Interviewer: What is the target, and where does the binder sit?

Designer: It is the C-terminal domain of a Pseudomonas TetR family transcriptional regulator. The site combines hydrophobic and charged residues from several helices and neighbouring loops.

Interviewer: The target sequence is: MAVVAQRYTHRFREELLSIEGQHAKAPDRLTAYAALFERTFAKDRRLCVCGMLGAESDSLPDAVVSEVERFFKVNLDWLTLVVADGQRAALITSNSTPEALAEAFLCALEGSMMVGRGMRSSRGPAEVGNTFLSTVLT

The starting design, a 74-residue minibinder, is: QTHMEVVYNLRRALKGMKDEEAALSLFNQFMDILEDMMDALDAIEDSSDEEKEAVEQDHIDRMQDLIDYFVANQ

Structure prediction before any mutation:
């Protein structure tokens, strides 16, 4: 069980560790996260399956919803720590809790794929994410 | 068949499943094929669009075959 569930979450967790090793400051880590999100879920017509299934969680089997929830939690926990560090370092100016800001950022990345496809836009998660960050970075 | 279509088919199959263990198995195996596809596409990043599309279609076909198997055994 854990081996199969680990693979798609493990890939992303390893990428998050790589971002930490390459970037010390929160703004750079968030920018790198948006780029990772685009490479993983938008490049070459890829999709975020967890994002698509999350929209239907009310009608899916609980075991599947739990795996989707686990994937989002891994990402949100990491983003929350990065935002909190950024707020403590005065590199992020928002008064929102780090949890709320991290969730808003992830929602912007997920939403960019939905809205962008509906608008036939060339803007992907990296560009939309960086626009979001410009509103909260010092 | 597109990646979007096969993901919608996955969702539809999962919604119809009452066996939680089977539903989790389908989801995890689908995600494994997706991981295989991402690895294969990364390995040919510099290749032609035609080669990338062929790799995508091969994995999408495998995803659909997996879904069909689980639906048939419900």
């Amino acid at each position: 069980m854990a081996v199969v569930a680990q693979r798609y979450t493990h890939r992303f967790r390893e990428e998050l560790l790589s971002i930490e090793g390459q970037h010390a400051k929160a703004p750079d880590r968030l920018t790198a996260y948006a780029a990772l999100f685009e490479r993983t879920f938008a490049k070459d017509r890829r999709l975020c399956v967890c994002g698509m299934l999350g929209a239907e969680s009310d009608s899916l089997p609980d075991a599947v919803v739990s795996e989707v929830e686990r994937f989002f939690k891994v990402n949100l926990d990491w983003l929350t720590l990065v935002v909190a560090d950024g707020q403590r370092a005065a590199l992020i100016t928002s008064n929102s809790t780090p949890e709320a800001l991290a969730e808003a950022f992830l929602c912007a990345l997920e939403g960019s794929m939905m809205v962008g496809r509906g608008m036939r836009s060339s803007r992907g998660p990296a560009e939309v994410g960086n626009t979001f960050l410009s509103t909260v970075l010092t | 068949q597109t990646h979007m279509e096969v993901v919608y088919n996955l969702r539809r199959a999962l919604k119809g499943m009452k066996d939680e263990e089977a539903a989790l198995s389908l989801f995890n195996q689908f995600m494994d094929i997706l991981e295989d596809m991402m690895d294969a596409l990364d390995a040919i990043e510099d290749s032609s669009d035609e080669e990338k599309e062929a790799v995508e279609q091969d994995h999408i076909d495998r995803m659909q075959d997996l879904i069909d198997y689980f639906v048939a055994n419900q």

What kind of evidence do we have?

Designer: All structures are modelled, and every effect on binding comes from a computed score rather than a measurement.

Interviewer: The first variant combines E35M and E45A. What do those glutamates touch?

Designer: Binder Glu35, in helix 2, lies against target Arg7, Tyr8 and Arg11, forming a salt bridge with the arginine at 11. Glu45, in a loop, pairs with target Lys43. With both replaced, predicted affinity increases. Met35 keeps contact with target Tyr8 and Arg11, while Ala45 has no steady partner. Methionine may suit the aromatic ring better than a carboxylate does, but neither replacement is isolated. This becomes the parent sequence.

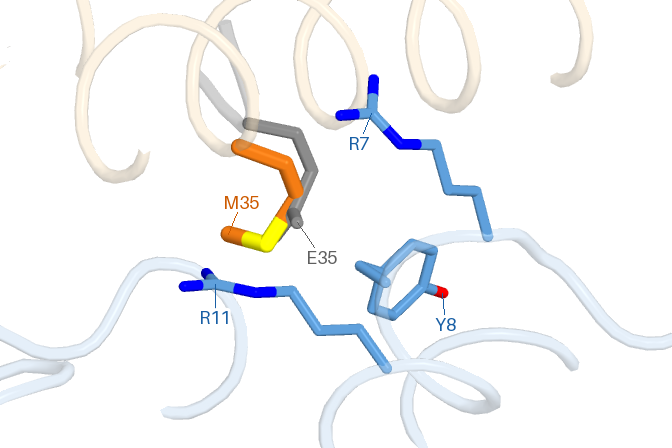
E35M beside target Arg7, Tyr8 and Arg11, with the old side chain gray, the new one orange and target residues blue. Each close-up shows one of several predicted models, with close polar atoms joined by dashes; some don't hold up in repeat predictions, and the text doesn't count them.

Interviewer: What about K15Y, in helix 1?

Designer: Binder Lys15 forms a salt bridge with target Glu56 and touches Leu60. Predicted affinity is lower with tyrosine, which rests against target Ser59 instead. Losing the charge pair probably matters, and the parent sequence stays.

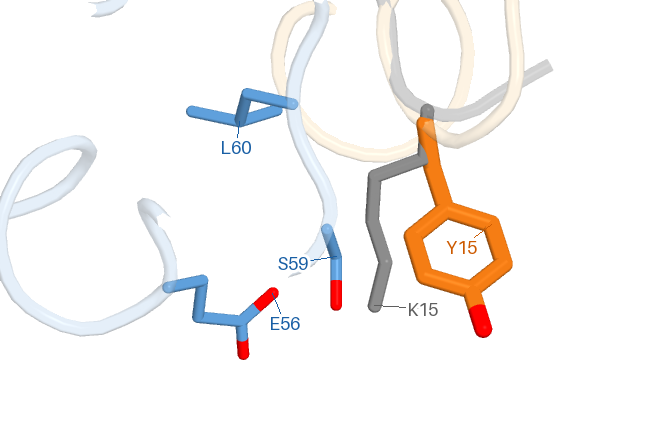
K15Y with target Glu56, Ser59 and Leu60.

Interviewer: D32E keeps the charge but lengthens the side chain.

Designer: Binder Asp32, in helix 2, contacts target Arg7 and makes a backbone hydrogen bond to it. The variant is inferior by the score. Glu32 forms a salt bridge with that arginine, but the hydrogen bond disappears. The geometry here may matter more than simply pairing charges.

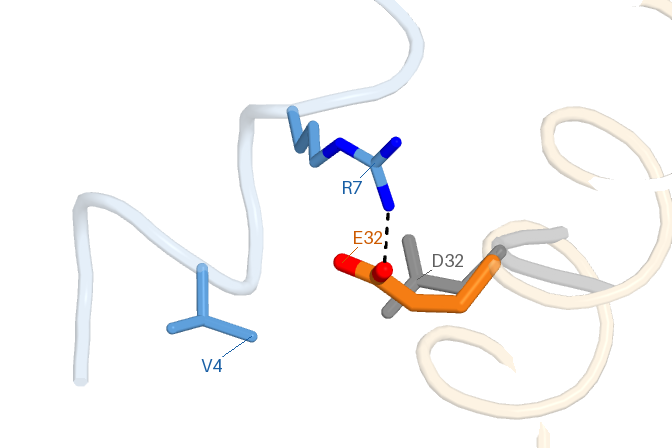
D32E near target Val4 and Arg7.

Interviewer: And L41M, further along that helix?

Designer: Binder Leu41 only grazes target Lys43. Predicted affinity is essentially unchanged. Methionine just brushes target Asp44, so the position seems too peripheral for this replacement to matter.

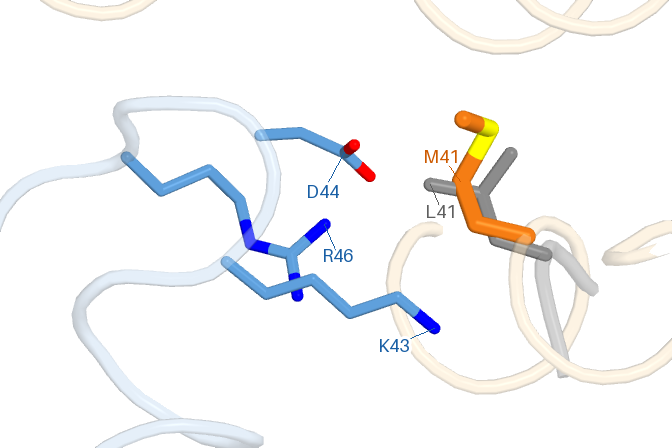
L41M with target Lys43, Asp44 and Arg46.

Interviewer: What happens with L24Y and M31G together?

Designer: In helix 2, binder Leu24 meets target Ala63 and Glu67, and Met31 covers target Tyr8 and Val49. Predicted affinity decreases. Tyr24 keeps the leucine's partners and reaches target Met1, but Gly31 hardly meets Tyr8. Glycine removes hydrophobic surface and tends to destabilize helices, making it a plausible cause, though the tyrosine could contribute.

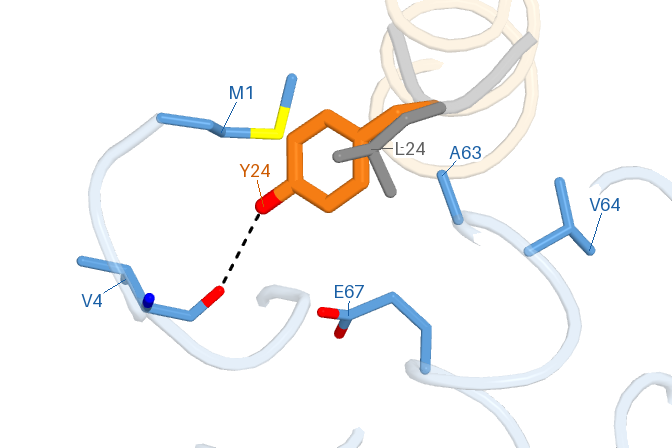
L24Y with target Met1, Ala63, Val64 and Glu67.

Interviewer: Take M17E with M35F.

Designer: Binder Met17, in a loop, skims target Pro61, while Met35 lies on target Tyr8 and Arg11. Predicted affinity stays about level. Glu17 remains marginal, and Phe35 contacts target Tyr8, Phe12 and Thr40. Position 35 may accept either hydrophobic side chain, unless the replacements offset each other. Neither is kept.

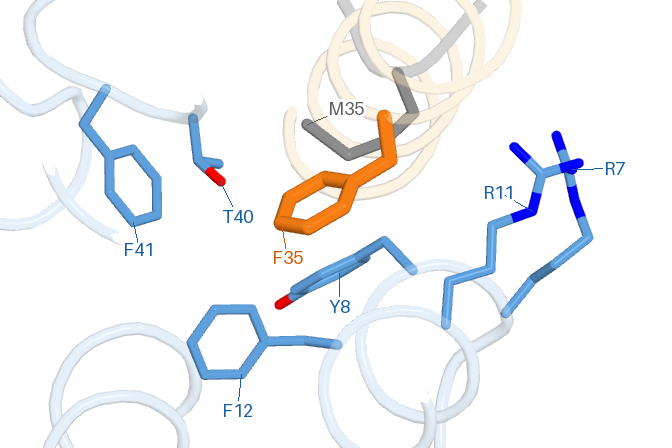
M35F among target Tyr8, Arg11, Phe12 and Thr40.

Interviewer: How does R11I fare in helix 1?

Designer: Binder Arg11 lies against target Leu53 and Glu56, with a salt bridge to the glutamate. The replacement is superior by the score. Ile11 gives up that bridge, keeps both neighbours and adds target Met52. A compact hydrophobic side chain probably fits the methionine and leucine patch better, while binder Lys15 still pairs with target Glu56. The parent sequence now carries E35M, E45A and R11I.

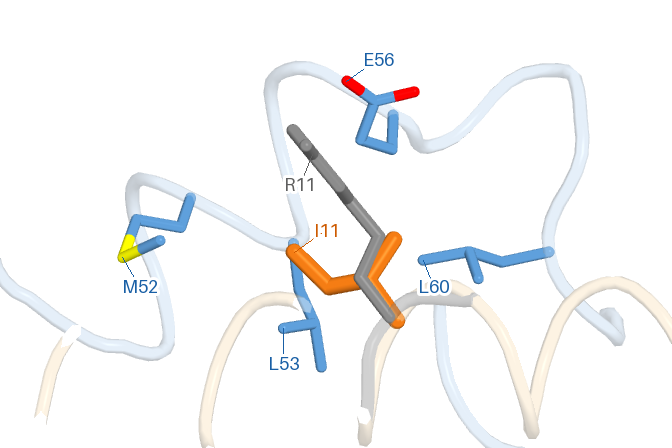
R11I with target Met52, Leu53, Glu56 and Leu60.

Interviewer: What does H3F do near the start of that helix?

Designer: Binder His3 rests on target Arg46. There is no appreciable change in predicted affinity. Phenylalanine keeps that contact and adds target Val49, but elsewhere binder Asp32 loses its backbone hydrogen bond and binder Glu56 its bridge to target Lys43. Gains and losses may cancel, and His3 stays.

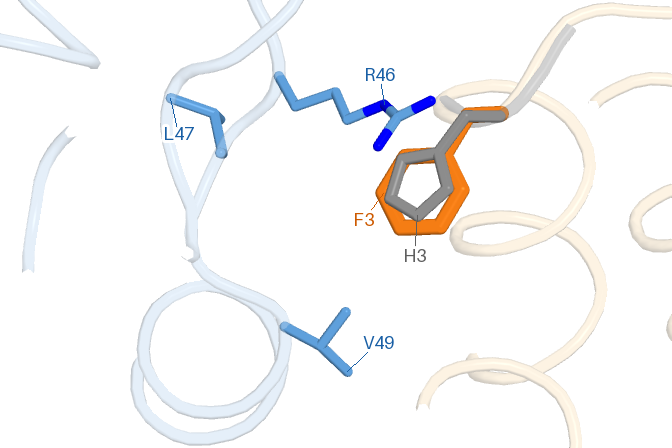
H3F beside target Arg46, Leu47 and Val49.

Interviewer: Consider I11W with D32S.

Designer: Binder Ile11 touches target Met52, Leu53 and Glu56, and Asp32 holds target Arg7 through a salt bridge and a backbone hydrogen bond. Predicted affinity is far lower. Trp11 trades target Met52 for Leu60, and Ser32 hydrogen bonds to Arg7 without a charge pair. Binder Met4, Val7 and Tyr8 also lose contacts, suggesting that the bulky ring displaces helix 1. The serine may share the blame.

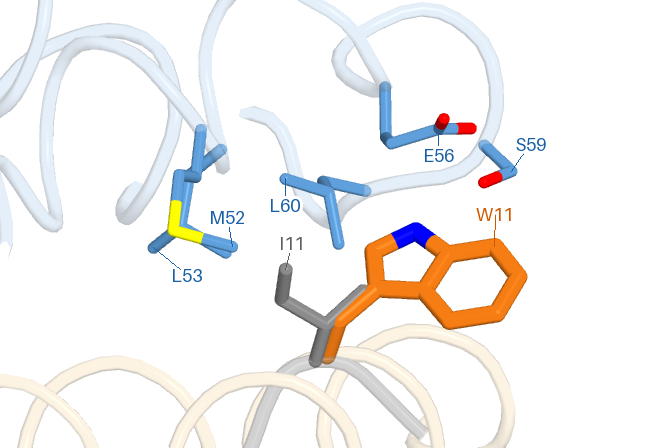
I11W with target Met52, Leu53, Glu56 and Leu60.

Interviewer: And L41I with D42R, late in helix 2?

Designer: Binder Leu41 has only a glancing contact with target Lys43, as Asp42 does with target Arg11. The variant is comparable to the parent sequence by the score. Ile41 finds no steady partner. Arg42 forms a salt bridge with target Glu15 but also approaches the positive target Arg11, so attraction and repulsion may balance.

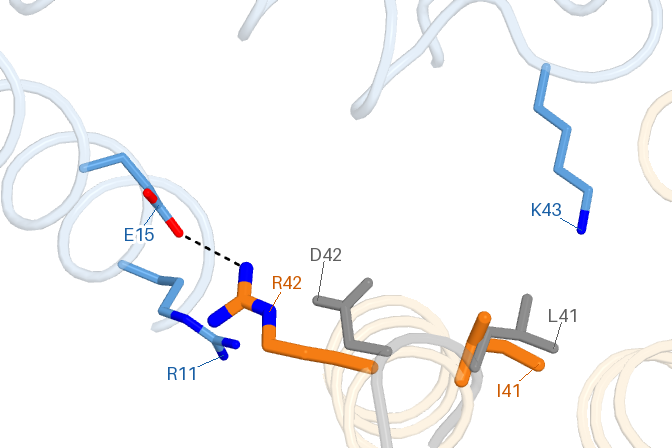
D42R and L41I near target Arg11, Glu15 and Lys43.

Interviewer: What of L24Q with F27A?

Designer: Binder Leu24 sits on target Ala63 and Glu67, and Phe27 spans target Leu53, Val64 and Glu67. This pair lowers predicted affinity. Gln24 keeps its neighbours and adds a hydrogen bond to Glu67, whereas Ala27 reaches only Val64. The missing ring likely leaves hydrophobic surface uncovered, although the effects cannot be separated.

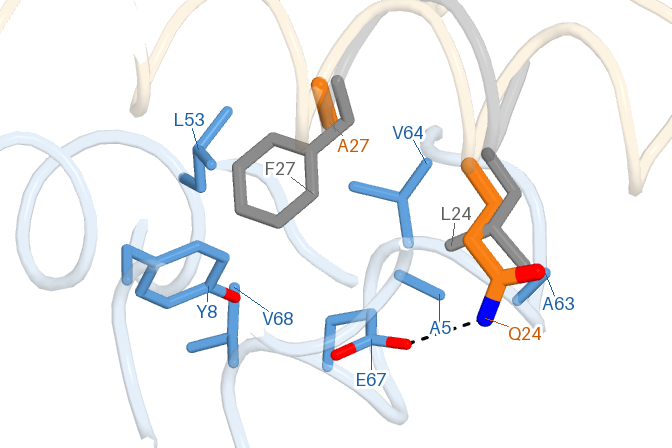
L24Q and F27A with target Leu53, Ala63, Val64 and Glu67.

Interviewer: Back in helix 1, how about M4F?

Designer: Binder Met4 nestles among target Arg46, Leu47, Met52 and Arg117. Predicted affinity decreases, and phenylalanine retains only Leu47. Binder Glu56, in helix 3, also loses its bridges to target Lys43 and Arg46. A flexible chain seems to follow this surface better than a rigid ring.

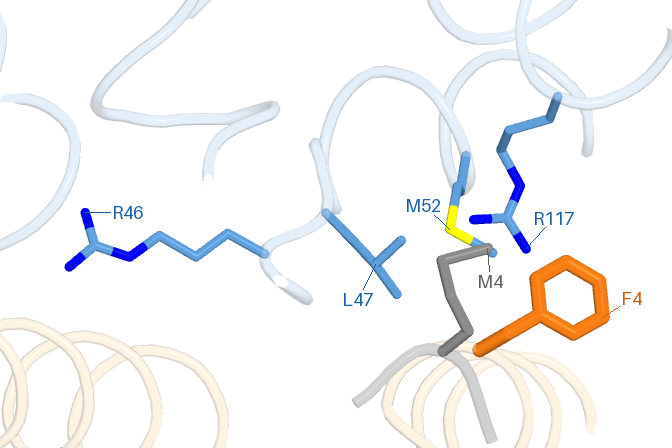
M4F with target Arg46, Leu47, Met52 and Arg117.

Interviewer: Suppose M4F comes with V7I.

Designer: Met4 starts with those same partners, and binder Val7, a helical turn away, touches target Val49 and Met52. Against the parent sequence, the variant is inferior by the score. Ile7 keeps the valine's contacts, and Phe4 meets target Leu47 and Met52 but misses both arginines. That fits the idea that the ring is poorly suited here.

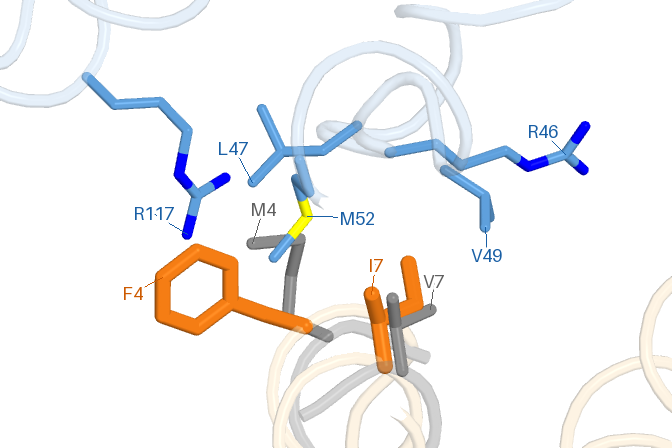
M4F and V7I with target Arg46, Leu47, Val49, Met52 and Arg117.

Interviewer: What about H3F combined with E20Q?

Designer: Binder His3 touches target Arg46. Glu20, early in helix 2, lies along target Pro61, Asp62 and Ala63, hydrogen bonding to the backbone of the latter two. Predicted affinity is about the same. Phe3 again adds target Val49, and Gln20 preserves the hydrogen bonds, which may explain the tolerance.

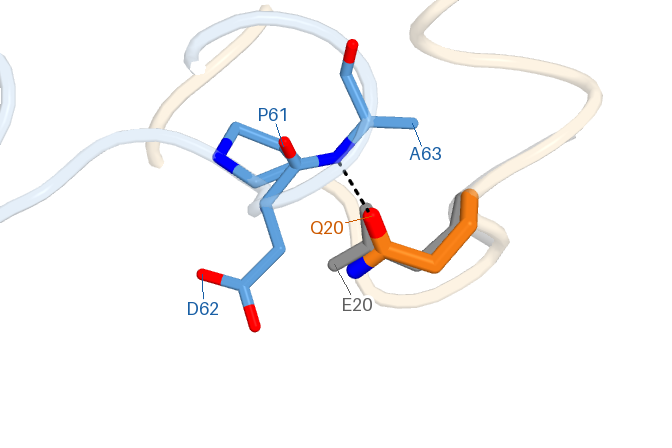
E20Q with target Pro61, Asp62 and Ala63.

Interviewer: And E20Q alone?

Designer: Starting from the same Glu20 contacts on that stretch of the target, predicted affinity again holds steady. Glutamine lies less closely against Asp62 but still bonds to its backbone and that of Ala63. Hydrogen bonding therefore seems more relevant here than negative charge. The parent sequence keeps Glu20.

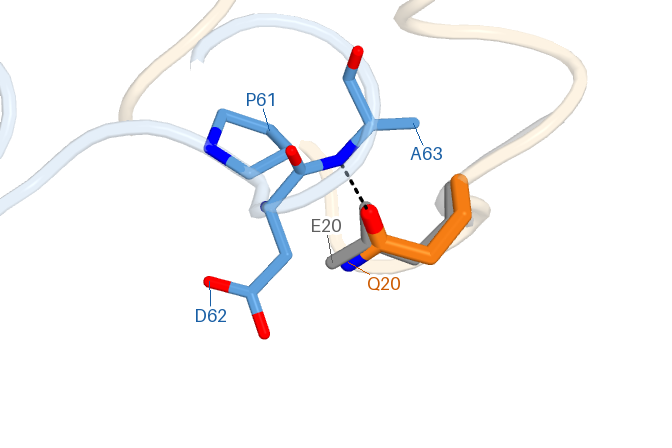
E20Q on its own, beside target Pro61, Asp62 and Ala63.

Interviewer: How does Y8Q compare?

Designer: The binder's Tyr8, in helix 1, leans on target Met52. The variant is roughly equal by the score, although glutamine scarcely reaches the methionine. The ring apparently contributes little, perhaps because binder Met4, Val7 and Ile11 also cover that residue.

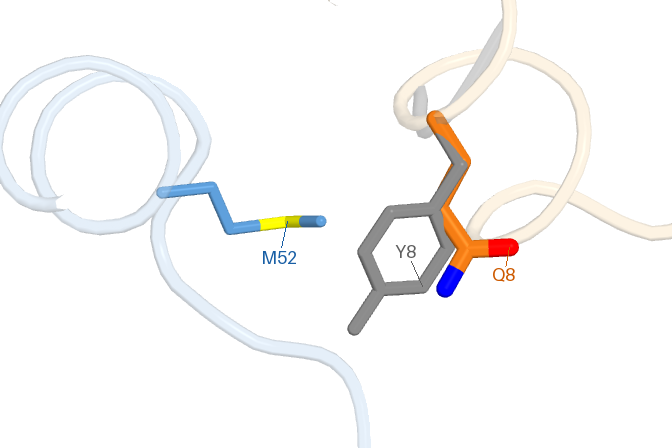
Y8Q next to target Met52.

Interviewer: What follows from V7Y with K15L?

Designer: Binder Val7 contacts target Val49 and Met52, while Lys15 touches target Ser59 and forms its salt bridge with target Glu56. Predicted affinity is lower. Tyr7 adds target Arg46, and Leu15 lies on Ser59 and Leu60 without the bridge. Binder Met4 also loses target Arg117. The missing charge echoes K15Y, but the larger residue at 7 could be responsible too.

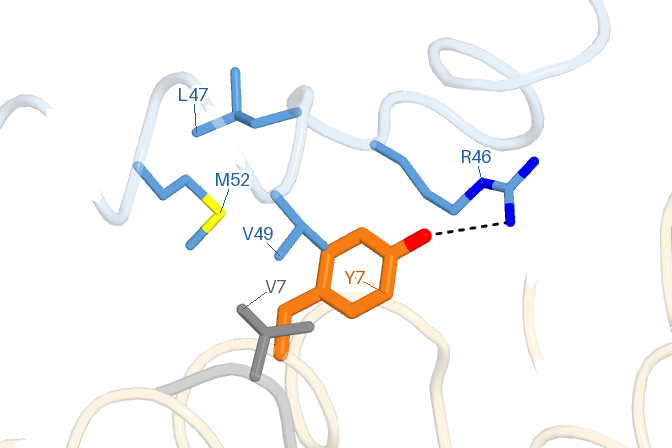
V7Y with target Arg46, Leu47, Val49 and Met52.

Interviewer: Which design comes out best overall?

Designer: The one carrying R11I, E35M and E45A. Its predicted affinity is far higher than the starting design's, and its interface is modelled with confidence.

Its sequence is: QTHMEVVYNLIRALKGMKDEEAALSLFNQFMDILMDMMDALDAIADSSDEEKEAVEQDHIDRMQDLIDYFVANQ

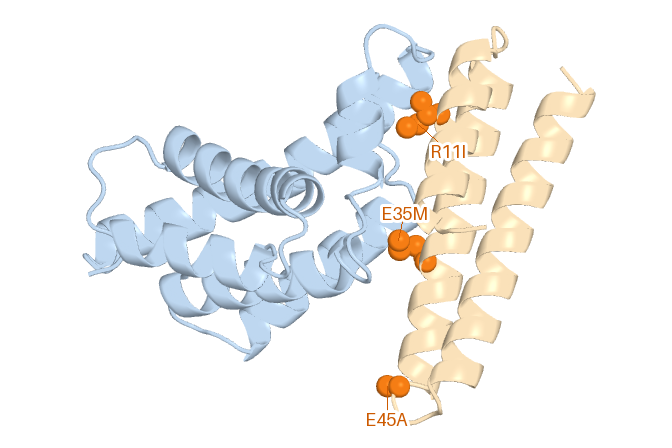
The whole final complex, with the target pale blue, the binder pale orange and the side chains that differ from the start as orange spheres.

Interviewer: So what does this target want from a binder?

Designer: The predictions favor hydrophobic side chains of modest size on helix 1, with flexible Met4, small Val7 and compact Ile11 covering target Leu47, Val49, Met52 and Leu53. On helix 2, they favor keeping Phe27 against target Leu53 and Val64, and Met31 and a hydrophobic residue at 35 against target Tyr8, though that evidence comes from paired replacements.

Around this core, they favor positive Lys15 facing target Glu56, aspartate at 32 facing target Arg7, and glutamate or glutamine at 20 for the backbone of target Asp62 and Ala63. Binder positions 3, 8, 17, 41 and 42 appear tolerant of the replacements tried.

The things to avoid are phenylalanine at 4, an uncharged residue at 15 and a longer acid at 32, and probably also tryptophan at 11 or stripping the side chains at 27 and 31. In these models, an extra salt bridge is no guarantee of improvement, and giving one up can pay when a hydrophobic side chain fits the surface.